Researcher: What surface of the target does this binder cover?

Modeller: The target is an HTH domain-containing protein from Ignisphaera aggregans. The 83-residue minibinder uses its helices 1 and 3 to cover a target helix, the flanking loops and a patch near the C-terminus. All structures and outcomes here are predictions, untested by experiment.

Researcher: The target sequence is: MSLSISRAVKILTAVGAEFGVEELATKLGVSPKTAKRYAAELVRMGLAVEKGSGRFATSDKGLFLLESCGIKERLVGDKEAYIFTDEKGTPVPLKVNSIEKLYAVVKYRLVPEDVLRHHLEKGYLAKWVAEQLGARLLAERLANVKTVEQFERLLEEYLVH

The starting binder, our first working design, is: MNKYFKYILEKLKKIEKKLEEEVEEDDDGEDEELGFKAFREFKAQLKQLAWYDGGGNYEEYEDLFFELLVKLSRAELKEEKDQ

Folding the sequences together gives this model.
């Protein structure tokens, strides 16, 4: 039986960063045979890696997925919301208070591309997602984004599974 | 006054056409209806600010408008993956 993304997230949350088949079986209440199948499926999905000796660890892709699921629905308050400003200090009058709203702003270019690029280049967006949303892995990836298209694709990768 | 009100209004024209294409496939008419009302009111308030330099209160409708946009973005991505 293949795993859904939702089920994989629940499994990885339950077992933590490193686990064995017996620990997985115990925490999920399944047979060792079923636990082995789940671990193999997580590896096939790229969400876990083998460590040897029947041990597994959550992969970088798996950690990225777990972070996304943990913050996807978070709303920050008005004081913590992100406001894009151009280089003259004029605000774009949209209050970005969630990661999904940020994605929509970028996807539909509700903020001009030159303003988006400026905020990427200055590291403002990476700082905001880390400090206000707890999205540290996303912030690390944002530090290497150079174009608005890369920004859109990264947010898409983060939010859409 | 703020040049970005006009800019956003121009972007809304394209979004509005996409939203009209998605109306016939809504799963929950009540929530989608509220989103479309919020979109139209958001646009109307932005017009007041962009052309008449005052009186607009677009923030009241902003969150519901963005909830609709998030749903649109997901629908568009599913169509892209299916192709």

What do I8P and I15T do in helix 1?

Modeller: Binder Ile8 rests on target Pro93 and Leu94, and Ile15 on target Tyr108. Predicted affinity is far lower. No reliable pose emerges; proline plausibly disrupts the helix, though threonine may contribute.

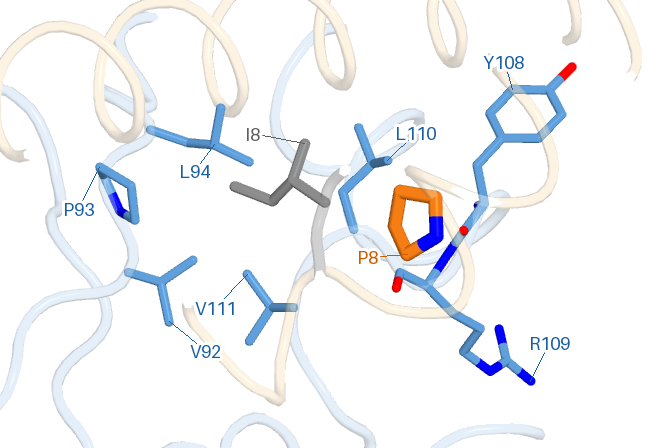
I8P overlaid on the earlier pose near target Pro93 and Leu94, with the old side chain gray, the new orange and target residues blue. Dashes in these pictures mark polar contacts in a single prediction; the text follows the consensus of the predictions, so the two can differ.

Researcher: And S73A with L77D, in helix 3?

Modeller: Binder Ser73 meets target Lys107 and Tyr108, while Leu77 touches target Glu156 and Val160. The calculation favors this variant, which becomes the working design. Ala73 keeps serine's contacts and may stabilize the helix. Asp77 hydrogen-bonds to target Tyr103 and forms a salt bridge with Lys107, despite sitting near negative Glu156. Either replacement could be responsible.

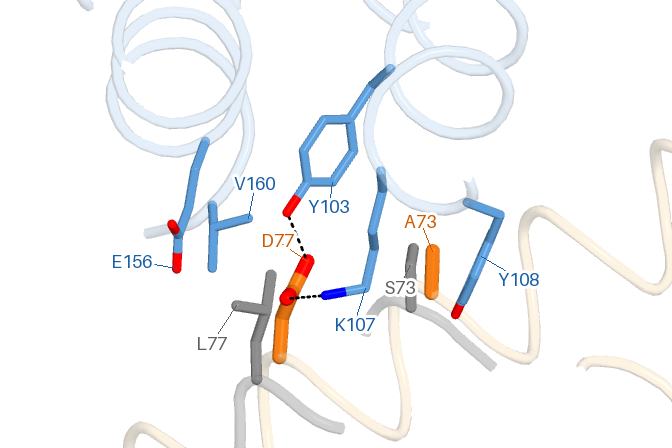
S73A and L77D beside target Tyr103, Lys107, Tyr108 and Glu156.

Researcher: What about Y58K with D77L?

Modeller: Binder Tyr58, in helix 3, touches target Pro93 and hydrogen-bonds to its backbone; Asp77 holds target Tyr103 and Lys107. The pair is expected to hurt. Lys58 keeps both kinds of contact, while Leu77 trades the polar links for packing against target Glu156. Losing those links or the aromatic ring might matter.

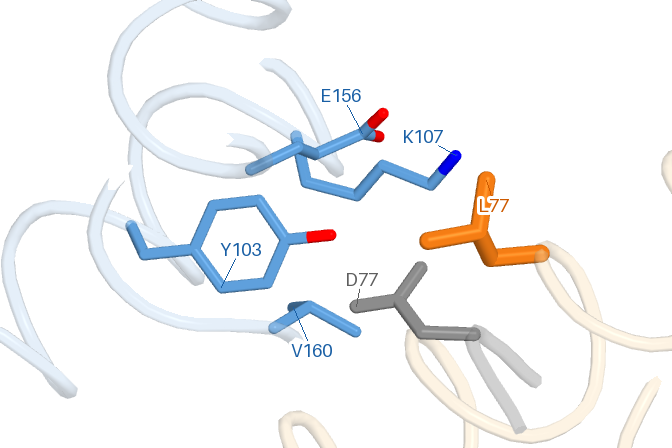
D77L among target Tyr103, Lys107, Glu156 and Val160.

Researcher: How do F66L and L69M fare?

Modeller: In helix 3, binder Phe66 lies against target Leu94, Lys101 and Val105, and Leu69 against target Ala104 and Tyr108. Predicted affinity is about unchanged, so the working design stays. The new residues lose Val105 and Ala104 but remain hydrophobic, and contacts gained elsewhere may compensate.

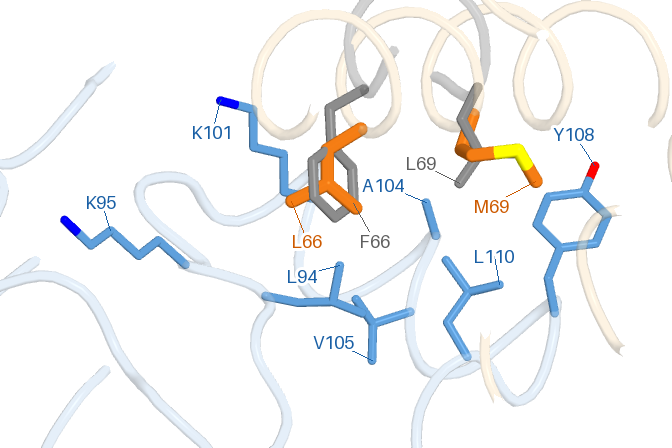
F66L and L69M facing target Leu94, Lys101, Ala104 and Tyr108.

Researcher: What happens with K3E and E62A?

Modeller: Binder Lys3, in helix 1, forms a salt bridge with target Asp86; Glu62, in helix 3, hydrogen-bonds to the target's Lys95 backbone. The calculation strongly disfavors this variant. Both links vanish, as does binder Tyr58's hydrogen bond, probably loosening the hold on this loop.

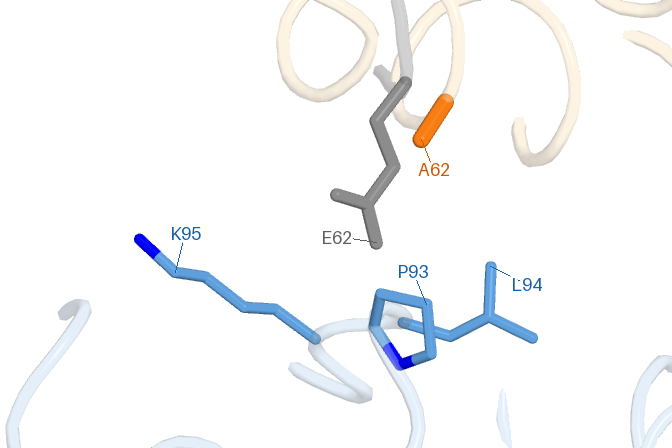
E62A near target Pro93, Leu94 and Lys95.

Researcher: And F5E with E80R?

Modeller: Binder Phe5, in helix 1, covers target Pro93, and Glu80, in helix 3, sits near the like-charged target Glu156. Predicted affinity is much lower. Arg80 pairs with Glu156 but approaches positive target Lys107. Glu5 still touches Pro93, though a carboxylate probably suits that nonpolar ring poorly.

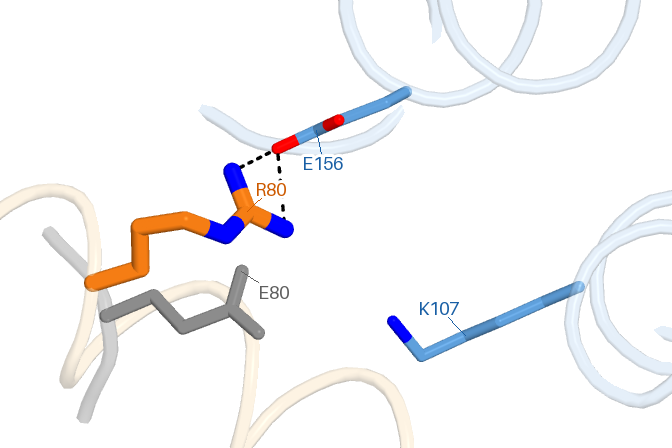
E80R with target Lys107 and Glu156.

Researcher: What of D27K and L69H?

Modeller: Binder Asp27, in a loop, has no lasting target contact; Leu69 touches target Ala104 and Tyr108. These replacements are expected to hurt badly. Neither new residue holds the target, and the binder shifts, losing hydrogen bonds to target Pro93 and Lys95. Histidine may be too polar here.

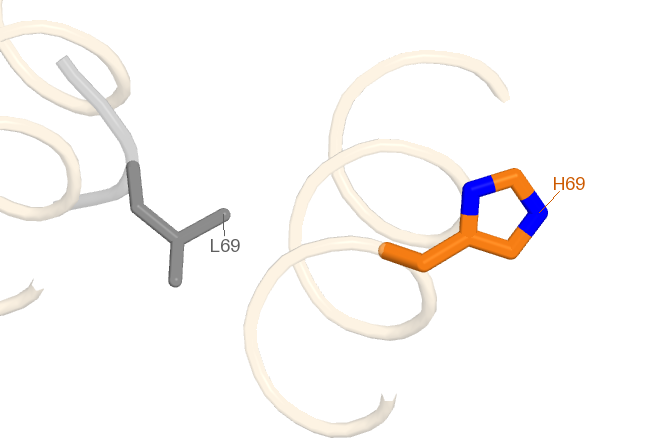
L69H, with the old binder overlaid on the new pose.

Researcher: How about E62M and E76M?

Modeller: These helix 3 glutamates hydrogen-bond to the target's Lys95 backbone and to Tyr108, respectively. The variant is heavily disfavored by the calculation. Met62 rests on target Leu94 and Met76 only grazes Tyr108, suggesting that nonpolar contact cannot substitute for the lost bonds.

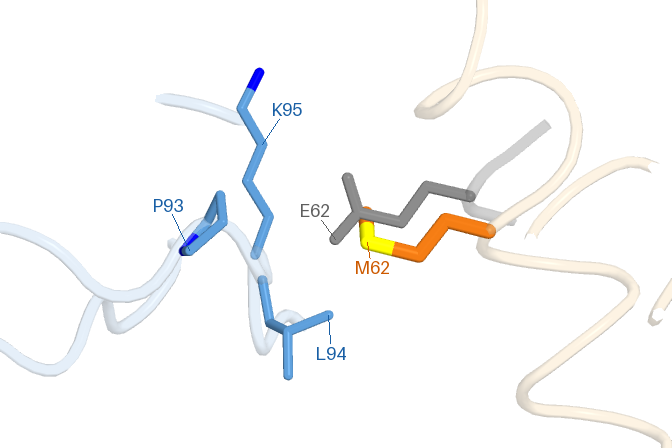
E62M beside target Pro93, Leu94 and Lys95.

Researcher: What do Y7V and F66Q do?

Modeller: Binder Tyr7, in helix 1, hydrogen-bonds to the target's Arg109 backbone and spans Leu110, Val111 and Pro112. Phe66 meets target Leu94, Lys101 and Val105. Predicted affinity is far lower. With no dependable pose, the reason is uncertain, but removing both rings likely strips away hydrophobic packing.

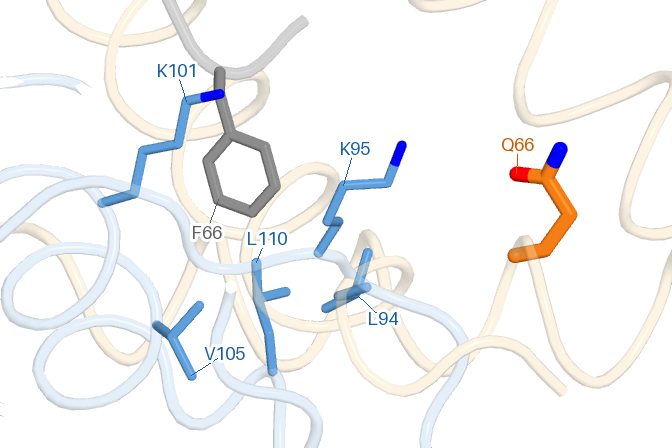
F66Q overlaid on the earlier pose near target Leu94, Lys101 and Val105.

Researcher: And K11R with L72F?

Modeller: Binder Lys11, in helix 1, lies along target Arg109, and Leu72, in helix 3, against target Tyr108. The calculation has no clear preference, so neither replacement is kept. Arg11 gains a hydrogen bond to Tyr108's backbone, but Phe72 hardly reaches that residue and binder Glu76 loses its bond to it. These changes may cancel.

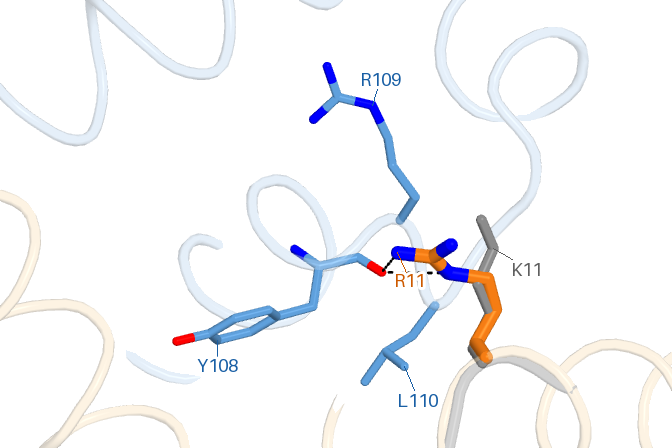
K11R alongside target Tyr108, Arg109 and Leu110.

Researcher: What about F66W and E76R?

Modeller: Binder Phe66 occupies the patch around target Leu94 and Val105, while Glu76 bonds to target Tyr108. This pair is expected to hurt greatly. Neither new side chain keeps a stable contact, and binder Asp63 loses its salt bridge to target Lys101. Tryptophan may be too bulky, and arginine reverses the charge.

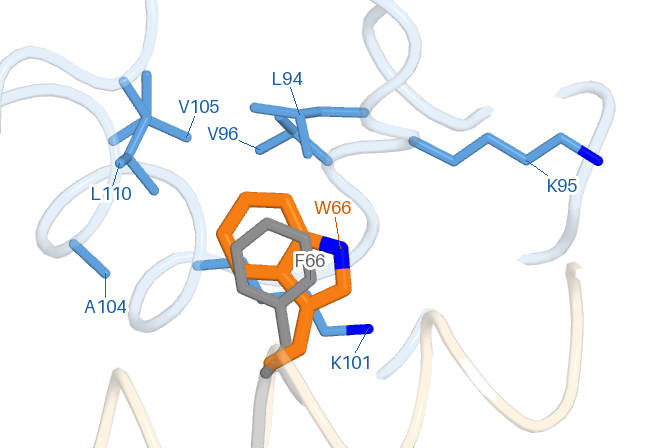
F66W near target Leu94, Lys101, Val105 and Leu110.

Researcher: How does F5Y with D77L fare?

Modeller: Binder Phe5 sits on target Pro93, and Asp77 links target Tyr103 and Lys107. Predicted affinity is higher, making this the working design. Tyr5 keeps a ring on Pro93, and Leu77 lies against target Glu156 and Val160. Removing a charge near Glu156 might help, but D77L also appears in the disfavored Y58K variant, so the accompanying replacement probably matters.

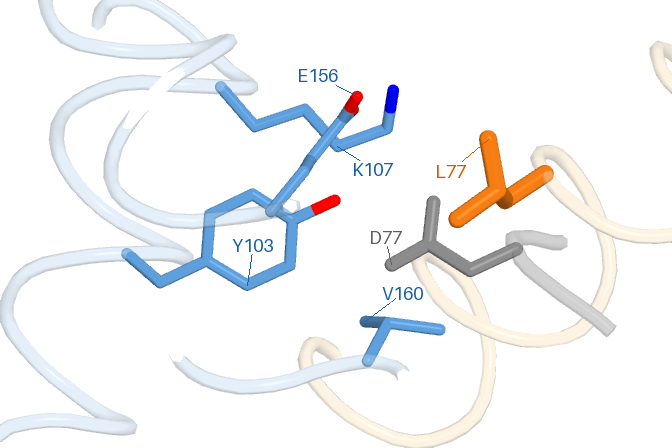
D77L facing target Tyr103, Lys107, Glu156 and Val160.

Researcher: And K3Y with E76P?

Modeller: Binder Lys3 pairs with target Asp86, and Glu76 hydrogen-bonds to target Tyr108. The calculation disfavors this by a wide margin. Both interactions disappear, along with binder Asn2's bond to the target's Pro91 backbone. Proline may also distort helix 3.

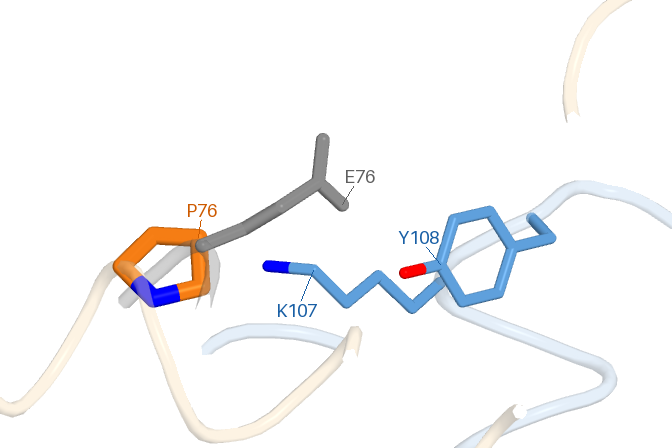
E76P near target Lys107 and Tyr108.

Researcher: What happens with Y7M and E76D?

Modeller: Binder Tyr7 covers the target loop from Arg109 to Pro112, and Glu76 bonds to target Tyr108. Predicted affinity is much lower. Asp76 preserves its hydrogen bond, whereas Met7 retains only Pro112. That points toward the lost tyrosine, without isolating it.

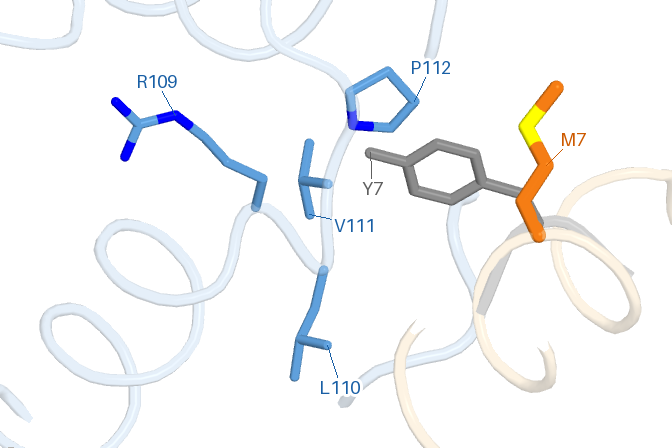
Y7M beside target Arg109, Leu110, Val111 and Pro112.

Researcher: What of V23I and F66L?

Modeller: Binder Val23, in helix 1, has no persistent target contact; Phe66 now touches target Leu94, Lys101, Ala104, Val105 and Leu110. The pair is expected to help and enters the working design. Leu66 keeps only Lys101, but binder Ile15, Glu62 and Val70 gain contacts with target Leu110, Leu94 and Lys101, respectively. A smaller side chain may let them settle closer, though F66L brings no gain alongside L69M, and Ile23 could act indirectly.

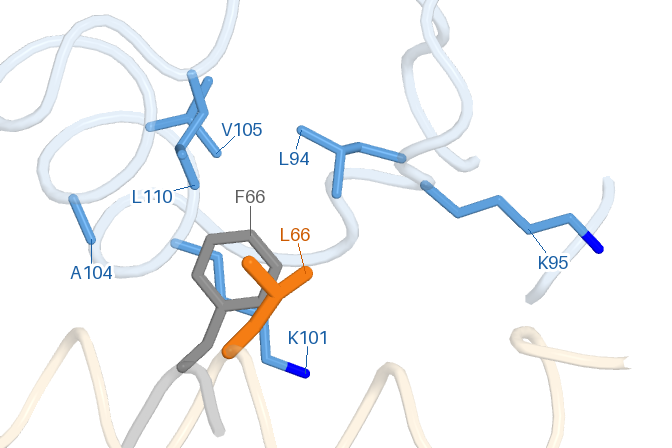
F66L among target Leu94, Lys101, Val105 and Leu110.

Researcher: And I8Q with F65L?

Modeller: Binder Ile8 contacts target Pro93 and Leu94, and Phe65, in helix 3, contacts target Leu110. The calculation strongly disfavors the variant. Gln8 keeps its packing and adds a hydrogen bond to Leu110's backbone, but binder Leu65 and Ile15 both lose Leu110. The new bond probably cannot repay the lost hydrophobic cover.

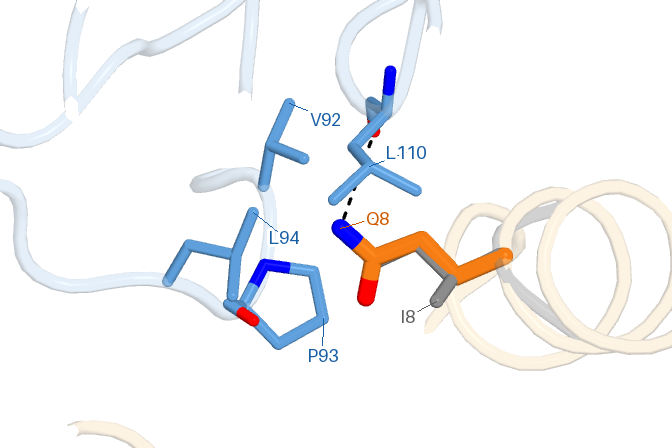
I8Q near target Pro93, Leu94 and Leu110.

Researcher: Which design comes out best overall?

Modeller: The one carrying F5Y, V23I, F66L and S73A, with a confidently modelled interface and far higher predicted affinity than the start. Its sequence is: MNKYYKYILEKLKKIEKKLEEEIEEDDDGEDEELGFKAFREFKAQLKQLAWYDGGGNYEEYEDLFLELLVKLARAELKEEKDQ

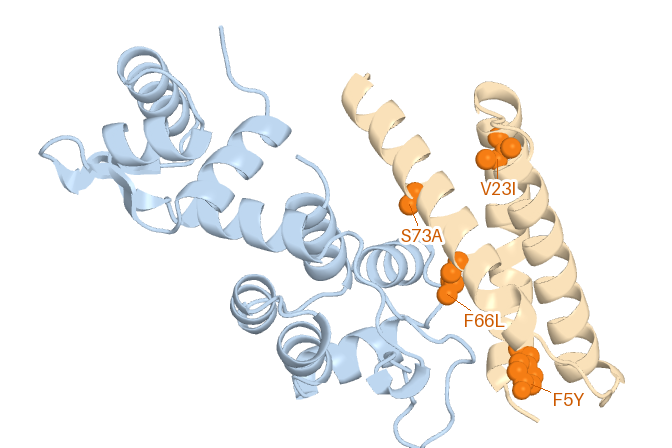
The final complex, with the target pale blue, the binder pale orange and side chains that differ from the start as orange spheres.

Researcher: So what does this target want from a binder?

Modeller: Because replacements come in pairs, preferences at single positions are inferences. On binder helix 1, the predictions favor an aromatic ring at position 5 and isoleucine at 8 over target Pro93, with Tyr7 along the loop ending at target Pro112. Binder Tyr4 also makes broad contact, but is never varied.

On helix 3, they favor hydrophobic residues in the middle: phenylalanine at 65, leucine at 66 and 69, and a small alanine at 73. Flanking these, Glu62 and Glu76 supply hydrogen bonds to the target's Lys95 backbone and Tyr108. Position 77 accommodates leucine or aspartate, depending on context.

The predictions argue against prolines in these helices, polar residues at binder positions 5, 8, 66 and 69, tryptophan's bulk at 66, and giving up the hydrogen bonds from positions 7, 62 and 76.